# Mutating a minibinder against an ArsR-type helix-turn-helix protein

The target is an HTH arsR-type domain-containing protein from Sporocytophaga myxococcoides, and the sequence shown may be one domain of it. The binding site is mostly helical, with a hydrophobic patch bordered by charged side chains. The binder is a 93-residue minibinder. Every structure here, and every gain, loss or lack of change in binding, is computed rather than measured.

Target sequence: MAITKRNEFQAHQVKISVLAKALAHPARVAIMELLAAKGPCLCGSIVNELPLSQSTISQHLKDLKEAGLIKGAIDGPRVYYSLDEEQFRLSKIFMDRFYNESFRAIENTKKVLQN

Starting binder sequence: SELEKIFEKYLKKIDEAKGLSEKKKEEIKKEMEIYYELIVDYLKAAEEPNPEELLDELLYNFYMWRVNGSKESKRRFVDLLEKLAKKADEKQQ

Structure prediction before any mutation:
């Protein structure tokens, strides 16, 4: 019995598009860079570093967390946000594959046309 | 193939897991299929001498991470996959 219905796109194309959508806002890129540089941060600390409202920052944190790129850790009444390092390493693997396979295909096409 | 038999083994383990909703089981199986396709491509590109053993270790750690919540297995899965990817890229240069 089939375990899942297949989508119309390959799995790696879907994974790359999810990552790209998560990073498709400069505020979310800035948040990721901030967390990489400083480690775990309260939402209020992030708000102090960026030119955006608390509600906007909170929504971006939610979007990044739902994409799996950051995680929240509960410490009493506080939530500390940090990069999910393992997920960040996984996203690099998928992106590197995309570039590496694309460049190899470009080079192979050049060889075929020259022969 | 033996790789497909290993993949099917872990699909069955996910289906038999206790304490997970059917929606959650389907999410985990879809995620595992993504990694399986990637891993198989890398095993071939790296010319891995024991591809079945490495696939089994990768999927075991994926299962323990996603089904049992093991942070150690998450780390091991990522370490192994990163190493395999690097080897595959080096062989193709």
């Amino acid at each position: 019995m089939a375990i899942t219905k297949r989508n119309e796109f390959q799995a790696h194309q879907v994974k790359i598009s999810v990552l790209a959508k998560a990073l498709a806002h400069p505020a979310r890129v800035a948040i990721m860079e901030l967390l990489a540089a400083k480690g775990p941060c309260l939402c209020g600390s992030i708000v102090n570093e960026l030119p955006l409202s608390q509600s906007t920052i909170s929504q971006h944190l939610k979007d990044l967390k739902e994409a799996g790129l950051i995680k929240g850790a509960i410490d009493g009444p506080r939530v500390y946000y940090s990069l999910d390092e393992e997920q960040f390493r996984l996203s690099k693997i998928f992106m590197d594959r995309f570039y590496n396979e694309s460049f190899r295909a470009i080079e192979n096409t050049k060889k075929v046309l020259q022969n | 193939s033996e790789l497909e038999k290993i993949f099917e083994k872990y699909l069955k383990k996910i289906d038999e897991a206790k304490g997970l909703s059917e929606k959650k089981k389907e999410e985990i199986k879809k995620e595992m299929e993504i990694y399986y396709e990637l891993i198989v491509d890398y095993l071939k590109a790296a010319e891995e001498p024991n591809p079945e053993e490495l696939l089994d270790e990768l999927l075991y750690n994926f299962y323990m991470w996603r089904v049992n919540g093991s942070k150690e297995s998450k780390r091991r899965f990522v370490d192994l996959l990163e190493k395999l990817a690097k080897k595959a890229d080096e062989k193709q240069q």

The target's Leu90, Ile93 and Phe94 form the patch, with Asp84, Glu86, Arg89, Arg97 and Arg104 nearby. The starting binder meets this surface with helices 2 and 4. Each mutant is made from, and compared with, the parent sequence, meaning the best design so far. Mutated residues always belong to the binder.

## Leu11Phe, Val78Met and Glu82Arg

Leu11, in helix 1, has no stable contact with the target. In helix 4, Val78 rests against target Glu86, Arg89 and Leu90, while Glu82 forms a salt bridge with Arg89 and lies against Ile93.

Predicted affinity is much lower, and the binder cannot be placed reliably. Methionine may crowd the valine's site and arginine may repel target Arg89, but the effects cannot be separated.

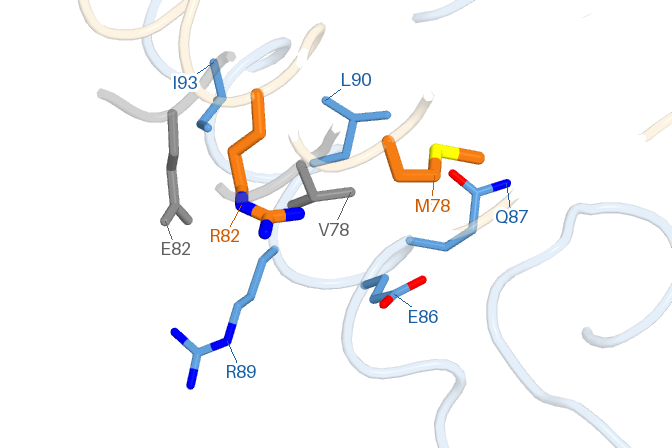
Val78Met and Glu82Arg, with old side chains in gray and new ones in orange, beside target Glu86, Gln87, Arg89, Leu90 and Ile93 in blue. Each close-up shows one of several predicted models, with close polar atoms joined by dashes; some don't hold up in repeat predictions, and the text doesn't count them.

## Ile34Lys, Tyr42Gln, Val78Ala and Glu82Ile

In helix 2, Ile34 contacts target Ala11 and Phe94, and Tyr42 grazes target Ile93 and Arg97. Val78 and Glu82 both meet target Arg89.

The combination is predicted to be strongly deleterious. No dependable model of the complex emerges. Placing a charge beside target Phe94 and shrinking the side chain at position 78 are both plausible costs.

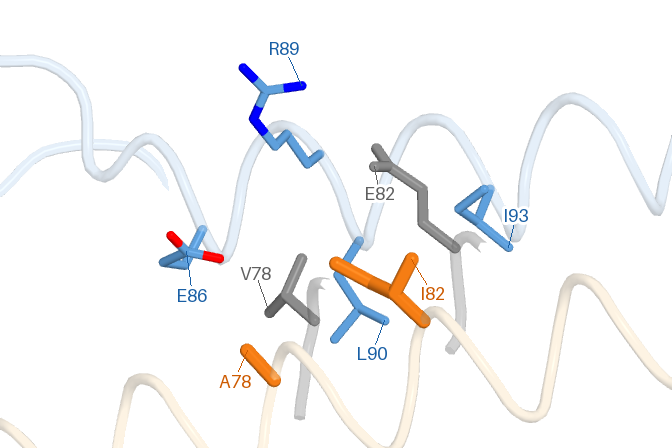
Glu82Ile and Val78Ala with target Glu86, Arg89, Leu90 and Ile93.

## Phe77Leu, Leu81Ala and Glu82Asp

These mutations shrink three side chains in helix 4. Phe77 brushes target Leu90, while Leu81 and the salt-bridging Glu82 both lie against target Ile93.

Predicted binding is greatly reduced. Leu77 makes no lasting contact, Ala81 scarcely reaches target Ile93, and Asp82 keeps only the salt bridge. Binder Tyr42 settles against target Arg97, but this apparently cannot offset the poorer coverage of the hydrophobic patch.

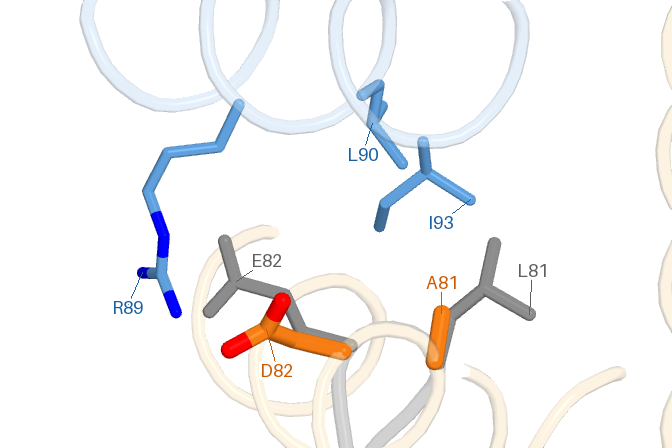
Glu82Asp and Leu81Ala with target Arg89, Leu90 and Ile93.

## Glu26Gly and Asp41Glu

Both positions lie in helix 2. Glu26 has no persistent target partner, and Asp41 forms a salt bridge with target Arg97.

The pair is predicted to be neutral, and the parent sequence is retained. Gly26 remains out of contact. Glu41 keeps the bridge but sits close to the like charge of target Glu101, so a longer acid seems to offer no advantage.

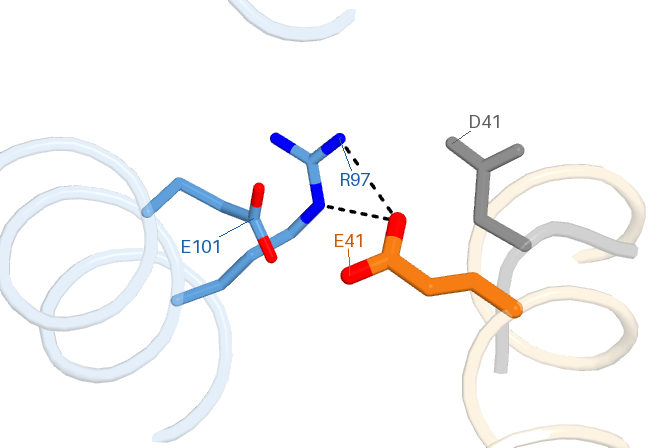
Asp41Glu with target Arg97 and Glu101.

## Glu82Asp and Ala85Met

Glu82, which contacts target Arg89 and Ile93, is shortened by one methylene. Ala85, a turn farther along helix 4, only skims target Ile93.

This mutant is computed to be highly unfavorable. Asp82 keeps the salt bridge but leaves target Ile93, while Met85 lies against target Ile93 and Asp96. The shorter acid or the added bulk may fit poorly, though the contacts do not explain so large a loss.

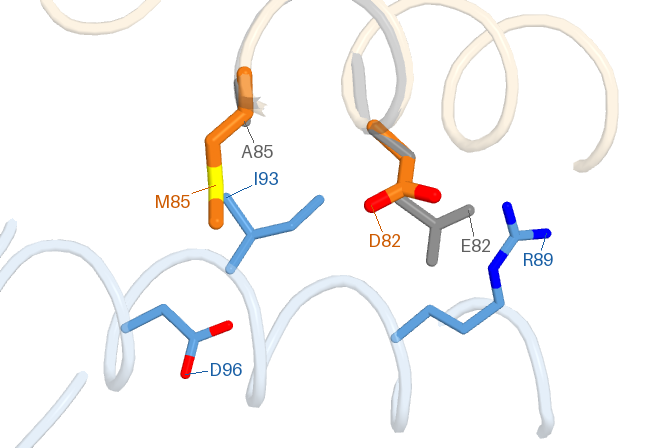
Glu82Asp and Ala85Met with target Arg89, Ile93 and Asp96.

## Ile34Phe, Lys74Tyr, Val78His and Gln92Arg

Ile34 and Val78 border the hydrophobic patch. In helix 4, Lys74 forms a salt bridge with target Asp84 and contacts Glu86 and Gln87, while Gln92 lies against target Arg104.

Predicted affinity is far lower, with no trustworthy binding arrangement. Possible causes include crowding by the rings at 34 and 78, loss of the lysine's charge, and repulsion between Arg92 and target Arg104.

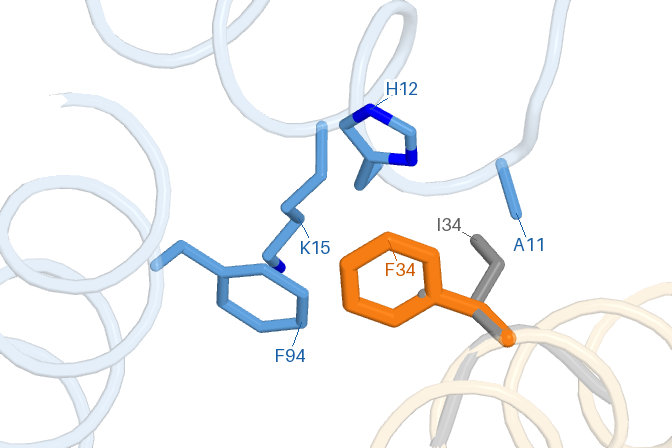
Ile34Phe, superimposed on the earlier design's pose, with target Ala11, His12, Lys15 and Phe94.

## Leu11Tyr, Glu26Asp and Glu82Asn

Neither Leu11 nor Glu26 holds a stable target contact. Glu82, the partner of target Arg89 and Ile93, becomes a shorter, neutral amide.

The mutations are predicted to be deleterious. Asn82 touches target Arg89 without a salt bridge and no longer meets Ile93, and binder Leu38 loses target Phe94. A short polar residue may suit this edge of the patch poorly, although the other mutations could affect the binder's fold.

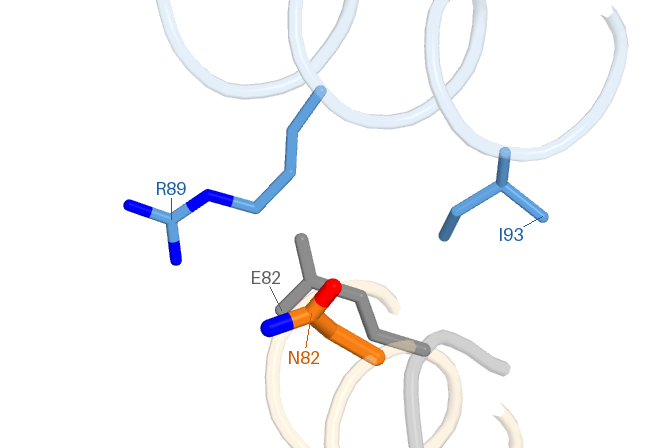
Glu82Asn with target Arg89 and Ile93.

## Lys29Ile, Glu82Pro and Ala85Ser

Lys29, in helix 2, has no regular target contact. Glu82 engages target Arg89 and Ile93, and Ala85 lightly touches the latter.

Predicted binding is sharply reduced, and the binder's placement becomes uncertain. Proline lacks the backbone amide hydrogen needed for helical hydrogen bonding, so distortion of helix 4 is a likely contributor.

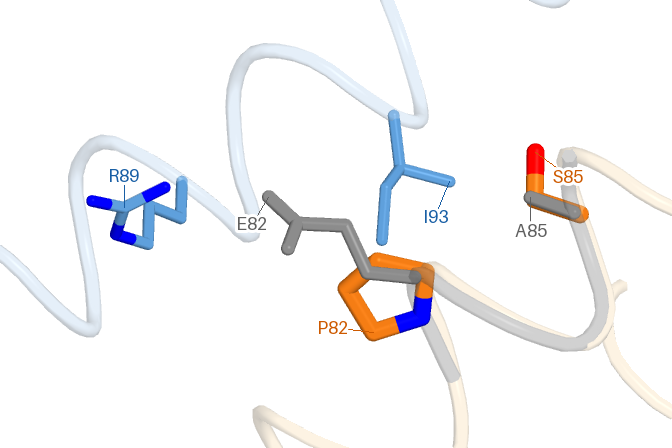
Glu82Pro and Ala85Ser with target Arg89 and Ile93.

## Tyr42Leu and Arg75Lys

Tyr42 makes only glancing contact with target Ile93 and Arg97, as Arg75 in helix 4 does with target Glu86.

Predicted affinity is higher, and this mutant becomes the parent sequence. Leu42 rests against target Arg97, while Lys75 remains peripheral. Binder Trp65 and Phe77 now press against target Leu90, and binder Gln92 hydrogen-bonds to target Arg97. The smaller leucine may let the helices seat more closely, though its effect is not isolated.

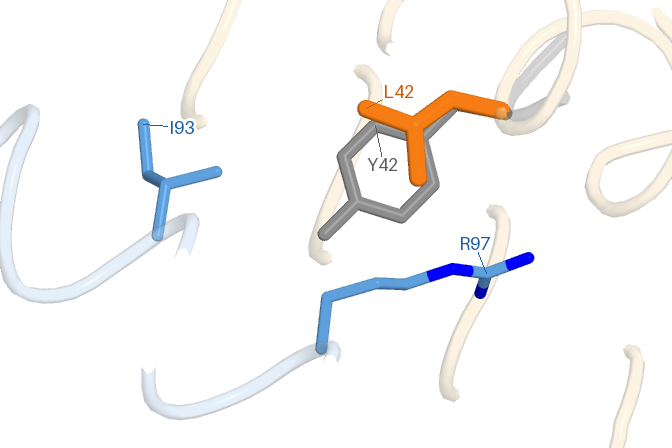
Tyr42Leu with target Ile93 and Arg97.

## Glu37Arg, Leu38Glu and Asp89Lys

In helix 2 of the new parent sequence, Glu37 hydrogen-bonds to the backbone of target Ala11, and Leu38 contacts target Phe94. Asp89, in helix 4, hydrogen-bonds to target Asn100.

The set is computed to be very unfavorable. Both hydrogen bonds disappear, leaving Arg37 grazing target Thr4 and Lys89 grazing target Asn100. Binder Leu42, Trp65 and Glu82 also lose packing. Glu38 gains a salt bridge with target Arg97 but still lies against Phe94, where stripping water from its charge is probably costly.

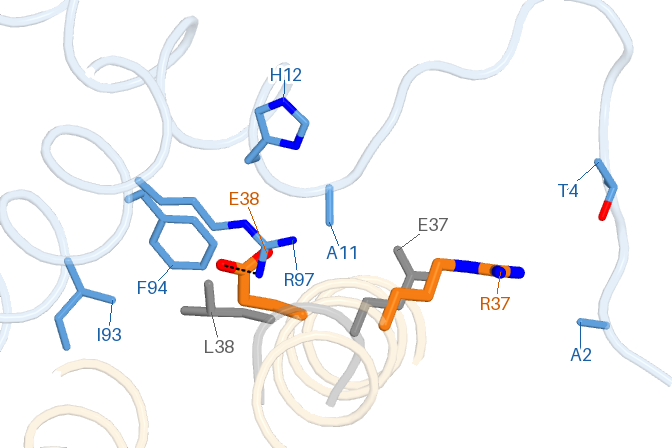
Leu38Glu and Glu37Arg with target residues including Thr4, Ala11, Phe94 and Arg97.

## Tyr35Ile and Leu81Pro

Tyr35, in helix 2, spans target Leu90 and Phe94. Leu81 covers target Ile93.

Here predicted binding is reduced. Ile35 retains only target Leu90, and Pro81 hardly reaches target Ile93. Despite some new contacts from helix 2, binder Trp65 and Val78 leave target Leu90, and binder Lys74 approaches the like charge of target Lys71. A proline-distorted helix 4 could account for this rearrangement.

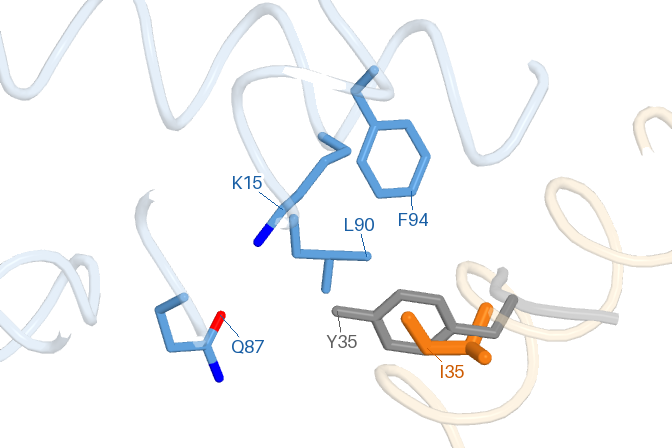
Tyr35Ile with target Lys15, Gln87, Leu90 and Phe94.

## Glu37Asp, Leu38Ala and Asp79Asn

Glu37 reaches the backbone of target Ala11, Leu38 meets target Phe94, and Asp79 in helix 4 forms a salt bridge with target Arg89.

The mutant has lower predicted affinity. Asp37 merely brushes target Asn7 and Ala11, Ala38 still contacts target Phe94, and Asn79 replaces the bridge with a hydrogen bond. Binder Tyr35 gains target Lys15, but binder Ile34, Trp65 and Phe77 lose contacts with the patch. Shorter reach and looser packing probably both contribute.

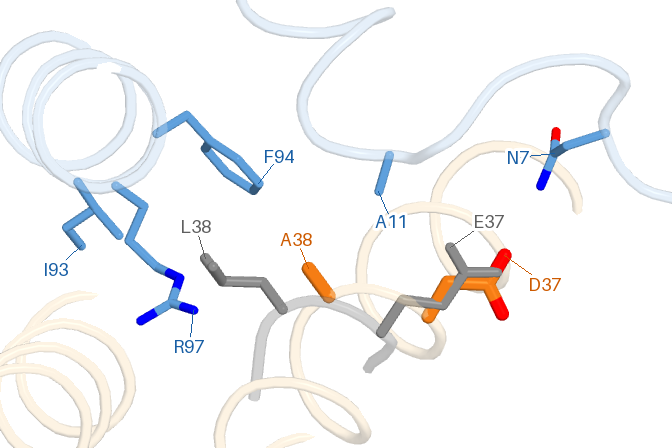
Leu38Ala and Glu37Asp with target Asn7, Ala11, Ile93, Phe94 and Arg97.

## Lys30Gln, Ile34Ala and Lys75Arg

Lys30, in helix 2, has no stable target contact, and Ile34 lies against target Ala11 and Phe94. Lys75, which skims target Glu86, reverts to the starting arginine.

Together these are predicted to be beneficial, and all are carried into the parent sequence. Ala34 keeps both contacts and adds target Lys15, while Gln30 and Arg75 touch the target only lightly. Binder Glu33 and Glu37 now lie against target Ala11, with Glu37 also reaching target Gln10. A smaller residue at 34 may let helix 2 approach more closely.

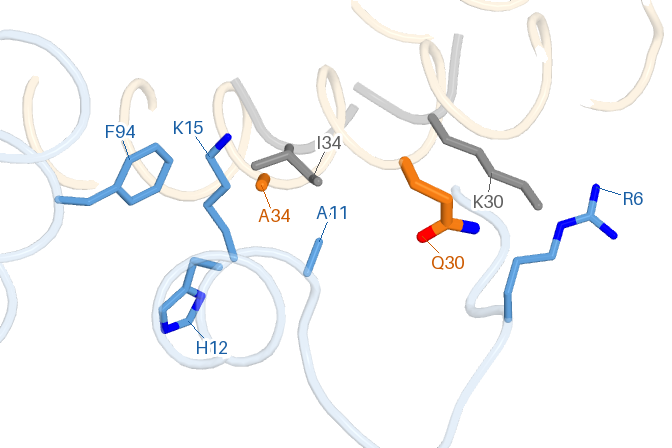
Ile34Ala and Lys30Gln with target Arg6, Ala11, His12, Lys15 and Phe94.

## Glu37Lys and Leu42Phe

Glu37 now contacts target Gln10 and Ala11, and hydrogen-bonds to the backbone of Ala11 and His12 and to the His12 side chain. Leu42 rests against target Arg97.

The pair is computed to be unfavorable. Lys37 finds no lasting partner, Phe42 shifts to target Ile93, and binder Glu33, Ala34 and Trp65 lose some packing. Lysine cannot accept hydrogen bonds as glutamate does, which is a likely cost, and the ring at 42 may add to it.

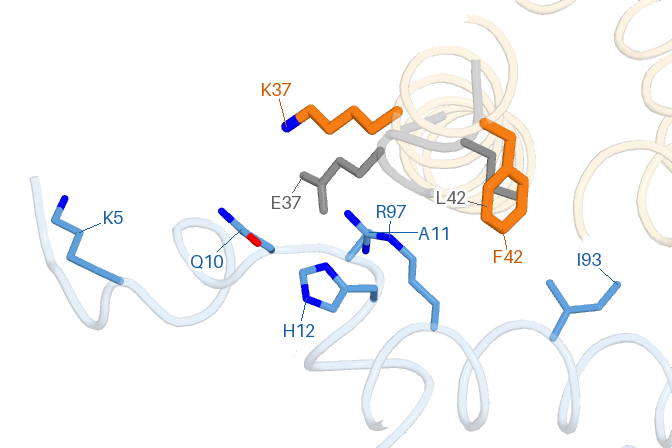
Glu37Lys and Leu42Phe with target Lys5, Gln10, Ala11, His12, Ile93 and Arg97.

## Asp15Glu and Glu82Val

Binder Asp15, in helix 1, has no persistent target contact. Glu82 lies against target Arg89 and Ile93 and forms a salt bridge with the arginine.

Predicted binding is essentially unchanged, and the parent sequence stays. Glu15 remains out of contact, Val82 just grazes target Ile93, and the bridges from positions 79 and 82 to target Arg89 vanish. In possible compensation, binder Leu38 and Ala85 close onto target Ile93, and binder Lys74 pairs with target Glu86. The Glu82 salt bridge therefore appears dispensable in this background.

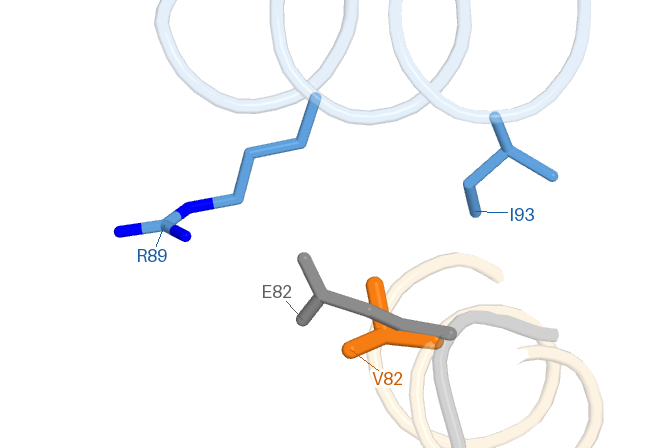
Glu82Val with target Arg89 and Ile93.

## Tyr35Asn, Asp41Ser, Tyr63Phe and Gln92Glu

Tyr35 contacts target Leu90 and Phe94. Asp41 pairs with target Arg97 but sits near the like charge of Glu101. Tyr63, in helix 3, has no stable target contact. Gln92 hydrogen-bonds to target Arg97 and Arg104.

Predicted binding is improved, and the mutations are kept. Glu92 forms salt bridges with both arginines, and Ser41 hydrogen-bonds to target Arg97 and Glu101. Asn35 retains only target Phe94, and Phe63 stays out of contact. Binder Leu38 gains target Ile93 as binder Val78 loses target Leu90. Moving a negative charge from position 41 to 92 plausibly relieves repulsion and adds attraction, but no single mutation can be credited.

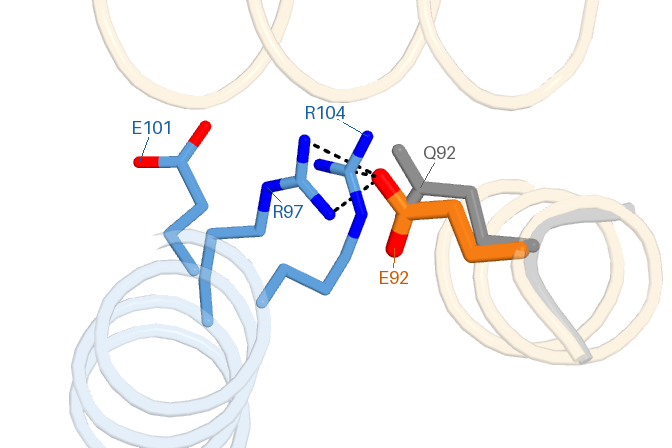
Gln92Glu with target Arg97, Glu101 and Arg104.

## The final design

This last mutant is the best overall, with a confidently modelled interface and much higher predicted affinity than the starting binder. It carries Lys30Gln, Ile34Ala, Tyr35Asn, Asp41Ser, Tyr42Leu, Tyr63Phe and Gln92Glu.

Final binder sequence: SELEKIFEKYLKKIDEAKGLSEKKKEEIKQEMEANYELIVSLLKAAEEPNPEELLDELLYNFFMWRVNGSKESKRRFVDLLEKLAKKADEKEQ

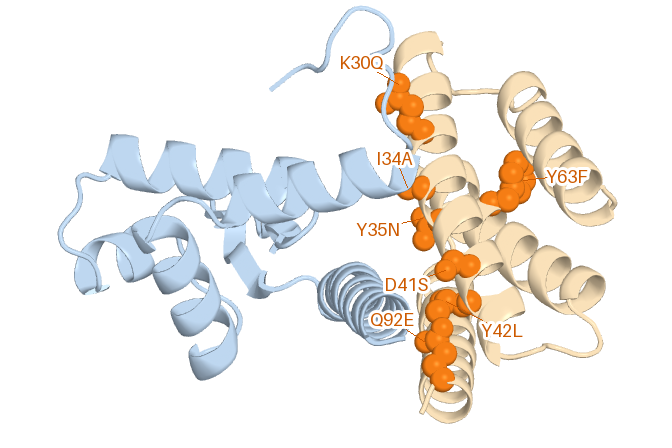
The final complex, with the target in pale blue, the binder in pale orange and side chains that differ from the start as orange spheres.

## What this target wants from a binder

The predictions favor nonpolar coverage of target Leu90, Ile93 and Phe94, supplied by binder Leu38, Trp65, Phe77 and Leu81, with Val78 alongside. Along helix 2 they favor modest size, with alanine at 34 and leucine rather than an aromatic ring at 42.

Around the patch, they favor glutamate at 37 for hydrogen bonds to target Ala11 and His12, a small neutral polar residue at 41 near target Glu101, and an acid at 92 for target Arg97 and Arg104. Binder Lys74 pairs with target Asp84, and binder Asp89 with target Asn100. Binder Asp79 and Glu82 engage target Arg89, although valine at 82 appears tolerable.

Predicted affinity is lower in mutants with proline in helix 4, a basic or shortened residue at 37, an acid or alanine at 38, lysine or phenylalanine at 34, a replacement for Val78, or a short polar residue at 82. Because the mutations come in groups, each of these preferences remains an inference.